# Editing a minibinder against a tea plant O-methyltransferase

The target is an O-methyltransferase domain-containing protein from Camellia sinensis.

Target sequence: MGSDSRMMSLVVRDCGALFGGLNSLVDVGGGTGINARIISEAFPGIKCTVFDLPHVVENLPEEKNLNYVGGNMFKSFPSADAIFFKCVLHNWSDENCVKILKRCREAIPSKEDGGKVIIIDMVVDGDRDEHDITETKLVFDILMMVLVTGRERSEKEWEKIFLEAGFSHYKITPIFGLRSLIEIYP

Starting binder, 64 residues: PSLAFRALDVIAQMVGGTEEGVRDFVYGMVEDLRAEQEAYEDFDPDEFQELLDRADALIDEYFS

Here is the predicted structure of the unmutated complex.
């Protein structure tokens, strides 16, 4: 929990250009809005929408530049300049990730008009040294990825998903331990 | 997968190192994932069985 918020603060501080030019952002699986709040406070010009299952976001109060929408990511997303996934897609098979990202493509503008999807997730790079993997969340995330996909997702595995979902360009930036920042563009 | 075995090392330490303990823990993780996935209309029960089969295969390999 605390290390999760710390990672978001570092991304906002060190990768702020990522959010440049955005007027709106959807935080998928954002729960009670911790990460979305970090973004909206750092970038007051961005209207952040936390998008999660209806029961997760019911009864949560709206704030300036931060609102909550209940829904199903396999059906549709609220329209926004960017859609943000933090530690979500490793729980889903390649086929399901493609379905989800196709819905994202329908909800954002073209690349030329500034549309993108932002993903923070594990990108496995061979046998590179990992920091401490005794953190419980990282242990669970690793096991979920291998159980759900049958493998460790490398850049090549991620690229296949992005291309099949109709995204033409991506950029991967390592940020912390096994996790990377991934930008994909329609 | 070497990352998966390193993650299972941590699980084994948590549950006392037994194959039964590790398997029970991983089954609990798979059941929790199923419960989360059941909230979506696109949930596919065959994918759940694939998860169980992969969990068994991974744990069998880890203890072989």
């Amino acid at each position: 929990m605390g290390s999760d918020s710390r990672m978001m603060s570092l991304v906002v501080r060190d990768c702020g250009a990522l959010f440049g030019g955005l007027n709106s952002l959807v935080d998928v699986g954002g729960g009670t809005g911790i990460n979305a709040r970090i973004i909206s406070e750092a970038f007051p010009g961005i209207k952040c929408t936390v998008f999660d299952l209806p029961h997760v976001v019911e009864n949560l109060p709206e704030e300036k530049n931060l609102n909550y929408v209940g829904g199903n990511m396999f059906k549709s997303f609220p329209s926004a300049d960017a859609i943000f996934f933090k530690c979500v897609l490793h729980n889903w098979s390649d086929e399901n990730c493609v379905k989800i990202l196709k819905r994202c493509r329908e909800a954002i503008p073209s690349k030329e008009d500034g549309g993108k999807v932002i993903i923070i997730d594990m990108v496995v790079d061979g046998d590179r040294d990992e920091h401490d993997i005794t953190e419980t969340k990282l242990v669970f995330d690793i096991l979920m990825m291998v159980l759900v996909t049958g493998r460790e997702r490398s850049e090549k595995e991620w690229e296949k998903i992005f291309l099949e979902a109709g995204f033409s360009h991506y950029k991967i930036t390592p940020i912390f331990g096994l996790r990377s920042l991934i930008e994909i563009y329609p | 997968p070497s990352l998966a075995f390193r993650a299972l090392d941590v699980i084994a330490q948590m549950v006392g190192g037994t194959e039964e303990g590790v398997r029970d823990f991983v089954y609990g993780m798979v059941e929790d994932l199923r419960a989360e996935q059941e909230a979506y209309e696109d949930f596919d029960p065959d994918e759940f069985q694939e998860l169980l089969d992969r969990a068994d295969a991974l744990i069998d390999e880890y203890f072989s």

Every structure and binding outcome described here is computed rather than measured.

## Step 1

Q: The starting design is the first incumbent. Its loop residue D42 rests on target F74, and its L51, in helix 3, on target L147 and V148. Would one expect D42G with L51D to bind less well?

A: Yes, much weaker binding is predicted. G42 only grazes target W92 and N96. D51 meets target V148 and T149 and forms a salt bridge with R151, but leaves L147. The charge pair probably cannot repay the lost hydrophobic contact, though glycine may also loosen the loop. Neither edit is kept.

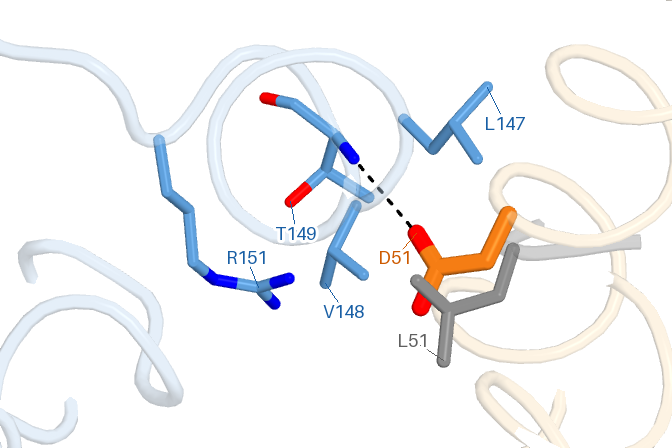
L51D, with the old side chain gray, the new one orange, and target L147, V148, T149 and R151 blue. Each close-up shows one of several predicted models, with close polar atoms joined by dashes; only those that persist from model to model count as bonds in the text.

## Step 2

Q: Binder R6, in helix 1, lies against target I133, while binder V26, in helix 2, just brushes target L147. What is the verdict on R6Y with V26S?

A: Unfavorable, with far weaker predicted binding. The variant cannot be placed reliably, so contacts offer no explanation. Tyrosine removes a positive charge near acidic target residues, and serine may destabilize helix 2. The incumbent stays.

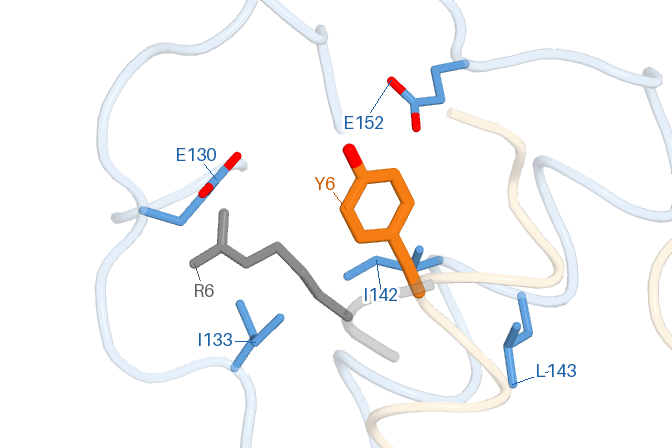
R6Y overlaid on the incumbent's pose, near target E130, I133 and E152.

## Step 3

Q: In binder helix 3, E47 sits near the like-charged target E95, and A55 grazes target L147. How would E47H with A55Y change the interaction?

A: It is predicted to weaken greatly, and both edits are dropped. No dependable pose emerges. Removing a repulsion should help in principle, so the bulky tyrosine may be the problem, but the edits are not tested separately.

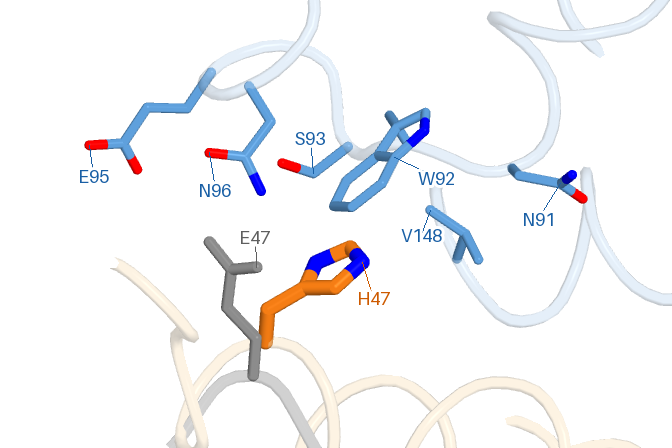
E47H overlaid on the incumbent's pose, near target W92, E95 and N96.

## Step 4

Q: Binder Y40, at the end of helix 2, nestles among target L53, N72, M73, F74 and W92. How should Y40M rank against the incumbent?

A: Far below it in predicted binding, so tyrosine stays. The complex becomes uncertain with this edit alone. Methionine is hydrophobic, but its flexible chain probably cannot replace a broad, rigid ring among these target loops.

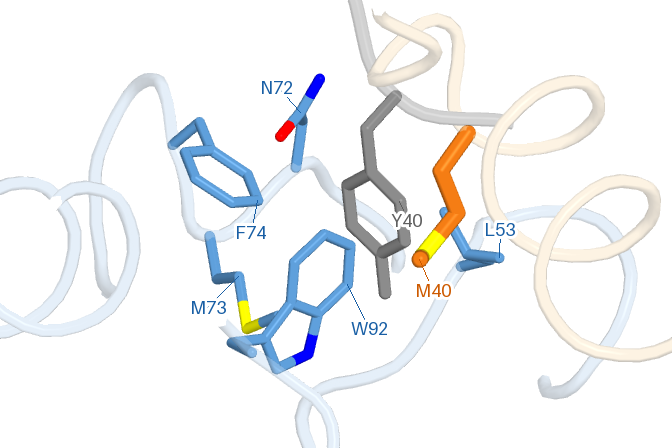
Y40M overlaid on the incumbent's pose, among target L53, N72, M73, F74 and W92.

## Step 5

Q: In binder helix 3, L51 touches target L147 and V148. Binder R54 hydrogen-bonds to their backbone and leans on target L147 and G150. Is L51V with R54P an improvement?

A: No, it is predicted to be a large setback, with no settled pose. Proline cannot make arginine's hydrogen bonds and probably disrupts the helix, while valine shortens the hydrophobic reach. Their shares are unknown, and neither is kept.

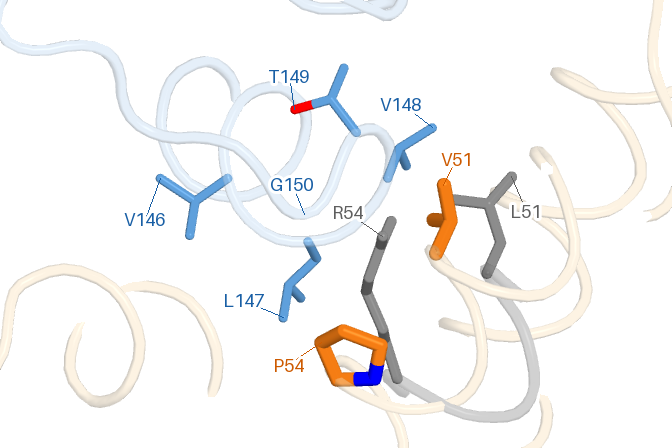
L51V and R54P beside target V146 through G150.

## Step 6

Q: Binder L33, in helix 2, sits against target N91 and M144. Does L33Y give tighter, looser or the same binding?

A: Much looser, by prediction, so leucine remains. There is no trustworthy pose to inspect, but the space may be too small for a longer, rigid ring carrying a hydroxyl.

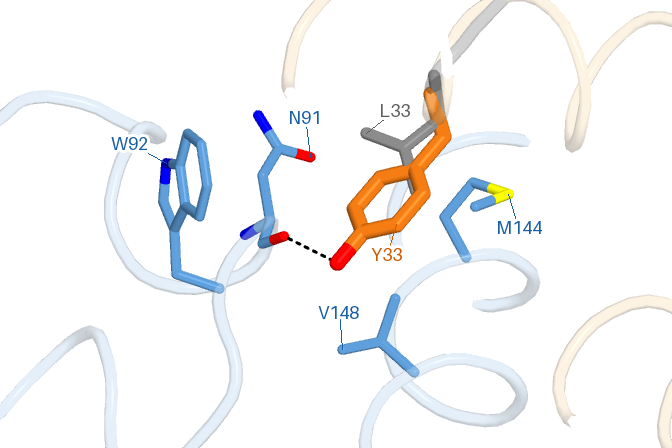
L33Y with target N91, W92, M144 and V148.

## Step 7

Q: Binder L3, in helix 1, contacts target V124, E152 and L178, with a backbone hydrogen bond to E152. Binder Q37, in helix 2, touches target W92. Would one expect L3E with Q37V to bind less well?

A: Yes, far weaker binding is expected, and the incumbent stands. The variant's placement is unresolved. Glutamate plausibly suits neither the hydrophobic neighbors nor the acidic target E152, although valine's poor helix propensity could contribute.

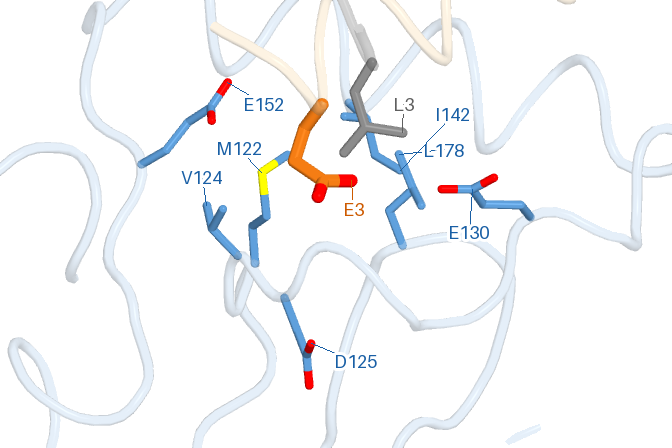
L3E with target V124, E152 and L178.

## Step 8

Q: Binder Y40 occupies the site lined by target L53, N72, M73, F74 and W92. What is the verdict on Y40H?

A: Strongly unfavorable for predicted binding, and the edit is discarded. The model finds no convincing arrangement. Aromaticity alone appears insufficient: histidine is smaller and more polar, and probably fills the site poorly.

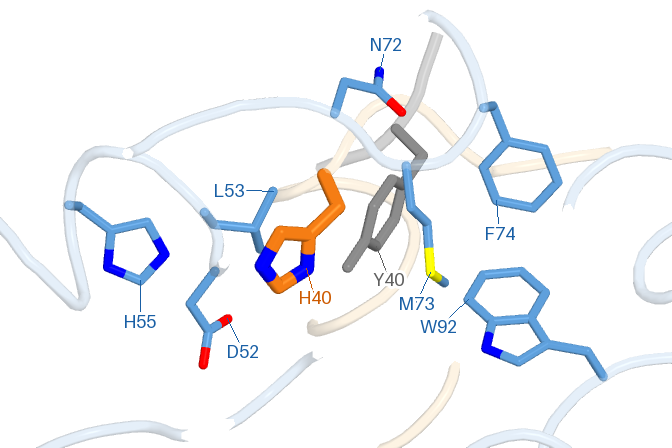
Y40H overlaid on the incumbent's pose, near target L53, N72, F74 and W92.

## Step 9

Q: Binder E36, in helix 2, makes no lasting contact with the target. How would E36M change the interaction?

A: It is predicted to strengthen it, and this variant becomes the incumbent. M36 settles against target N91 and W92, probably because a flexible, nonpolar chain covers tryptophan better than a carboxylate does. Elsewhere, binder L3 and R6 gain contact with target R128, and R6 with target D129, while binder A39 loses target L53.

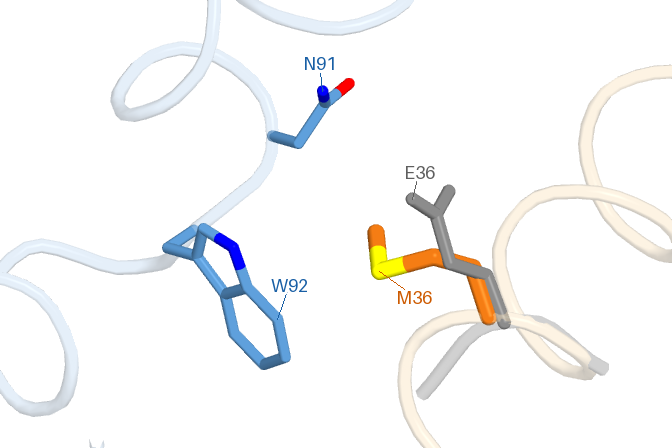
E36M beside target N91 and W92.

## Step 10

Q: Binder Y40 holds its usual site, with a backbone hydrogen bond to target N72, and binder L51 lies on target L147 and V148. How should Y40L with L51R rank against the incumbent?

A: Far below it in modelled binding, so neither edit carries forward. No reliable complex is obtained. Either could be responsible, since leucine lacks tyrosine's ring and arginine brings charge to a hydrophobic patch.

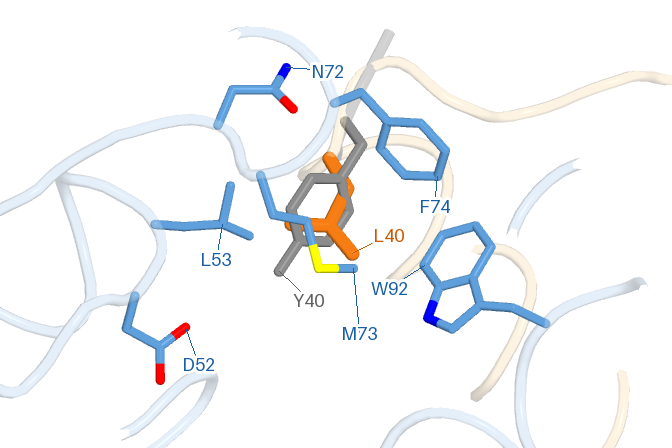
Y40L overlaid on the incumbent's pose, near target L53, N72, F74 and W92.

## Step 11

Q: Binder L51 links helix 3 to target L147 and V148. Is L51I an improvement?

A: Yes, predicted binding improves, and L51I joins E36M in the incumbent. Isoleucine touches the same target residues, so its partners alone do not explain the gain. Its different branching may fit them better while preserving leucine's size and hydrophobicity. Binder M14 also reaches target F140, binder A39 regains target L53, and binder E47 no longer sits close to target E95.

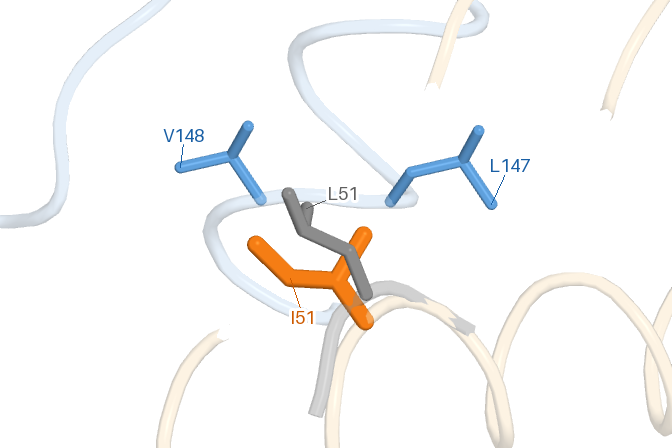
L51I beside target L147 and V148.

## Step 12

Q: Binder F5, in helix 1, has no consistent target partner, while binder F25, in helix 2, rests on target F140. Does F5A with F25V give tighter, looser or the same binding?

A: Tighter, by prediction, and both edits enter the incumbent. A5 still has no steady partner, and V25 keeps target F140. Binder L58 gains target V146, while binder Q37 loses target W92. Smaller side chains may let the helices settle differently, but neither edit can be credited alone.

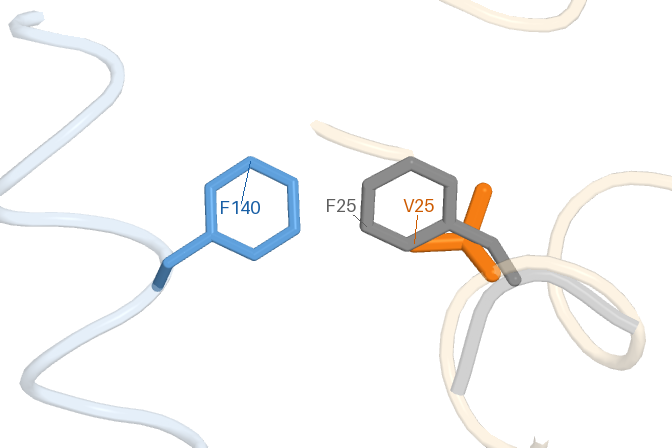
F25V beside target F140.

## Step 13

Q: Binder loop residue D42 now touches target F74 and W92 and hydrogen-bonds to target N96. Would one expect D42Y to bind less well?

A: No, comparable binding is predicted, and the incumbent stays. Y42 lies against target N96, giving up the hydrogen bond and the aromatic neighbors. Contacts gained between binder M29 and target L147, and between binder Q37 and target W92, may compensate.

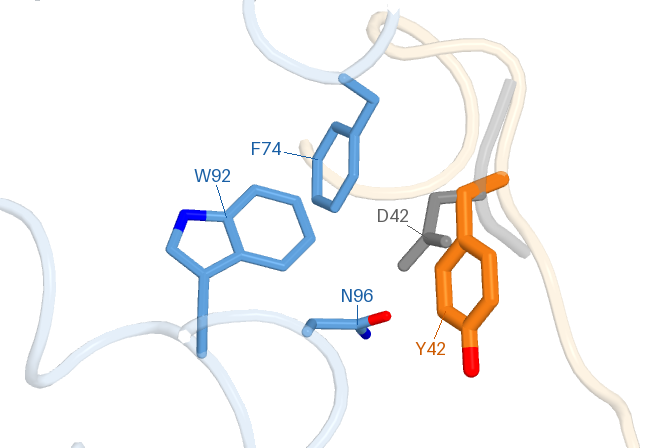
D42Y with target F74, W92 and N96.

## Step 14

Q: Binder L33, in helix 2, now meets target M144 and V148, and binder L58, in helix 3, meets target V146. What is the verdict on L33G with L58W?

A: Unfavorable, with much weaker computed binding and no clear pose. Glycine removes a hydrophobic contact and tends to destabilize helices, while tryptophan may crowd its neighbors. Either could explain the loss, and both leucines stay.

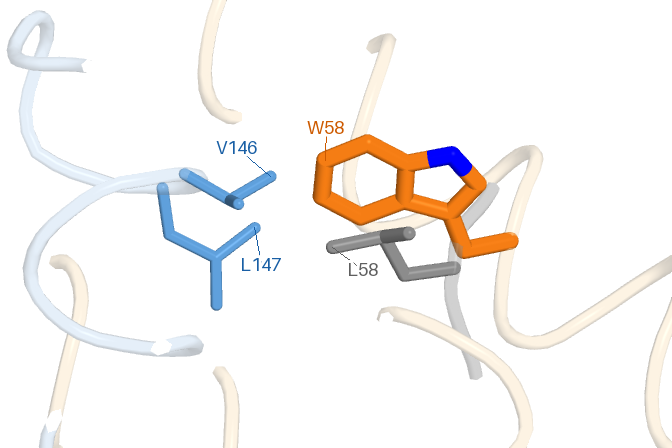
L58W beside target V146 and L147.

## Step 15

Q: Binder D42 still contacts target F74, W92 and N96. How would D42V change the interaction?

A: Predicted binding is about the same, so aspartate remains. Valine keeps target F74 and W92 without bonding to N96, and binder V26 and M29 gain contact with target L147. Together with D42Y, this suggests that the hydrogen bond is dispensable.

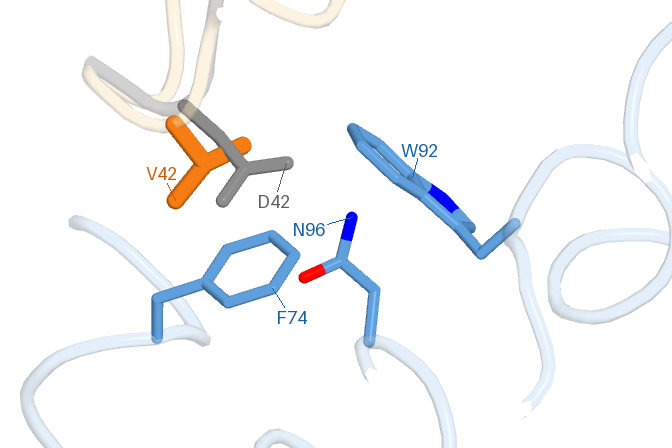
D42V with target F74, W92 and N96.

## Step 16

Q: In binder helix 2, V25 touches target F140, and Y40 sits among target L53, N72, M73, F74 and W92. How should V25F with Y40I rank against the incumbent?

A: Far below it in predicted binding, and both edits are dropped. The pose is uncertain. Earlier incumbents accommodate F25, so the likelier cause is isoleucine, too short to cover tyrosine's site, though the pair does not isolate it.

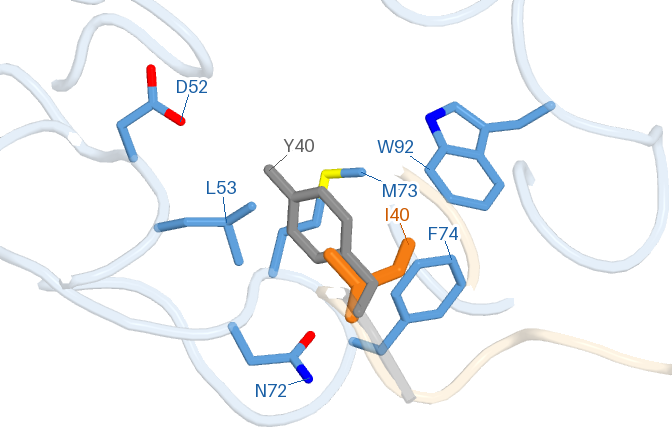
Y40I overlaid on the incumbent's pose, near target L53, N72, F74 and W92.

## The resulting design

The best design overall carries F5A, F25V, E36M and L51I, and its predicted binding is far better than that of the start, with a confidently modelled interface.

Final sequence: PSLAARALDVIAQMVGGTEEGVRDVVYGMVEDLRAMQEAYEDFDPDEFQEILDRADALIDEYFS

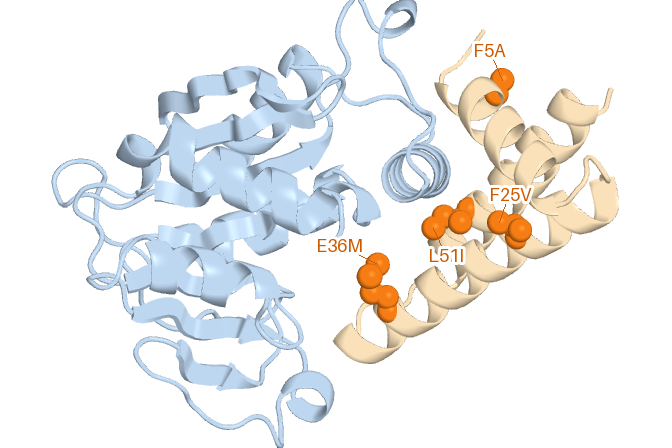
The whole final complex, with the target pale blue, the binder pale orange and side chains that differ from the start as orange spheres.

## What this target wants

The predictions favor tyrosine at binder position 40, among the target loops bearing L53, F74 and W92. Methionine and histidine each fall far short there. Nearby, methionine is favored over glutamate at binder position 36, against target N91 and W92.

The favored design covers the target's helical surface from V139 to V148 with small or medium hydrophobic side chains: binder A4, A7, L8, V10, I11, V25, M29, L33, I51 and L58. Shape matters, since isoleucine outranks leucine at 51 and tyrosine fares badly at 33. Binder L3 extends the cover to target V124 and L178.

Polar contacts complete the modelled interface. Binder R6 bonds to the backbone of target R128 and H131 and pairs with target D129. Binder R54 bonds to the backbone of target L147 and V148, and binder E41 pairs with target K75. Binder position 42 accepts aspartate, tyrosine or valine.

The predictions argue most directly against replacing binder Y40 or putting tyrosine at 33. Charge at binder position 3 or 51, proline at 54 and glycine at 33 also look unfavorable, although that evidence comes only from paired edits.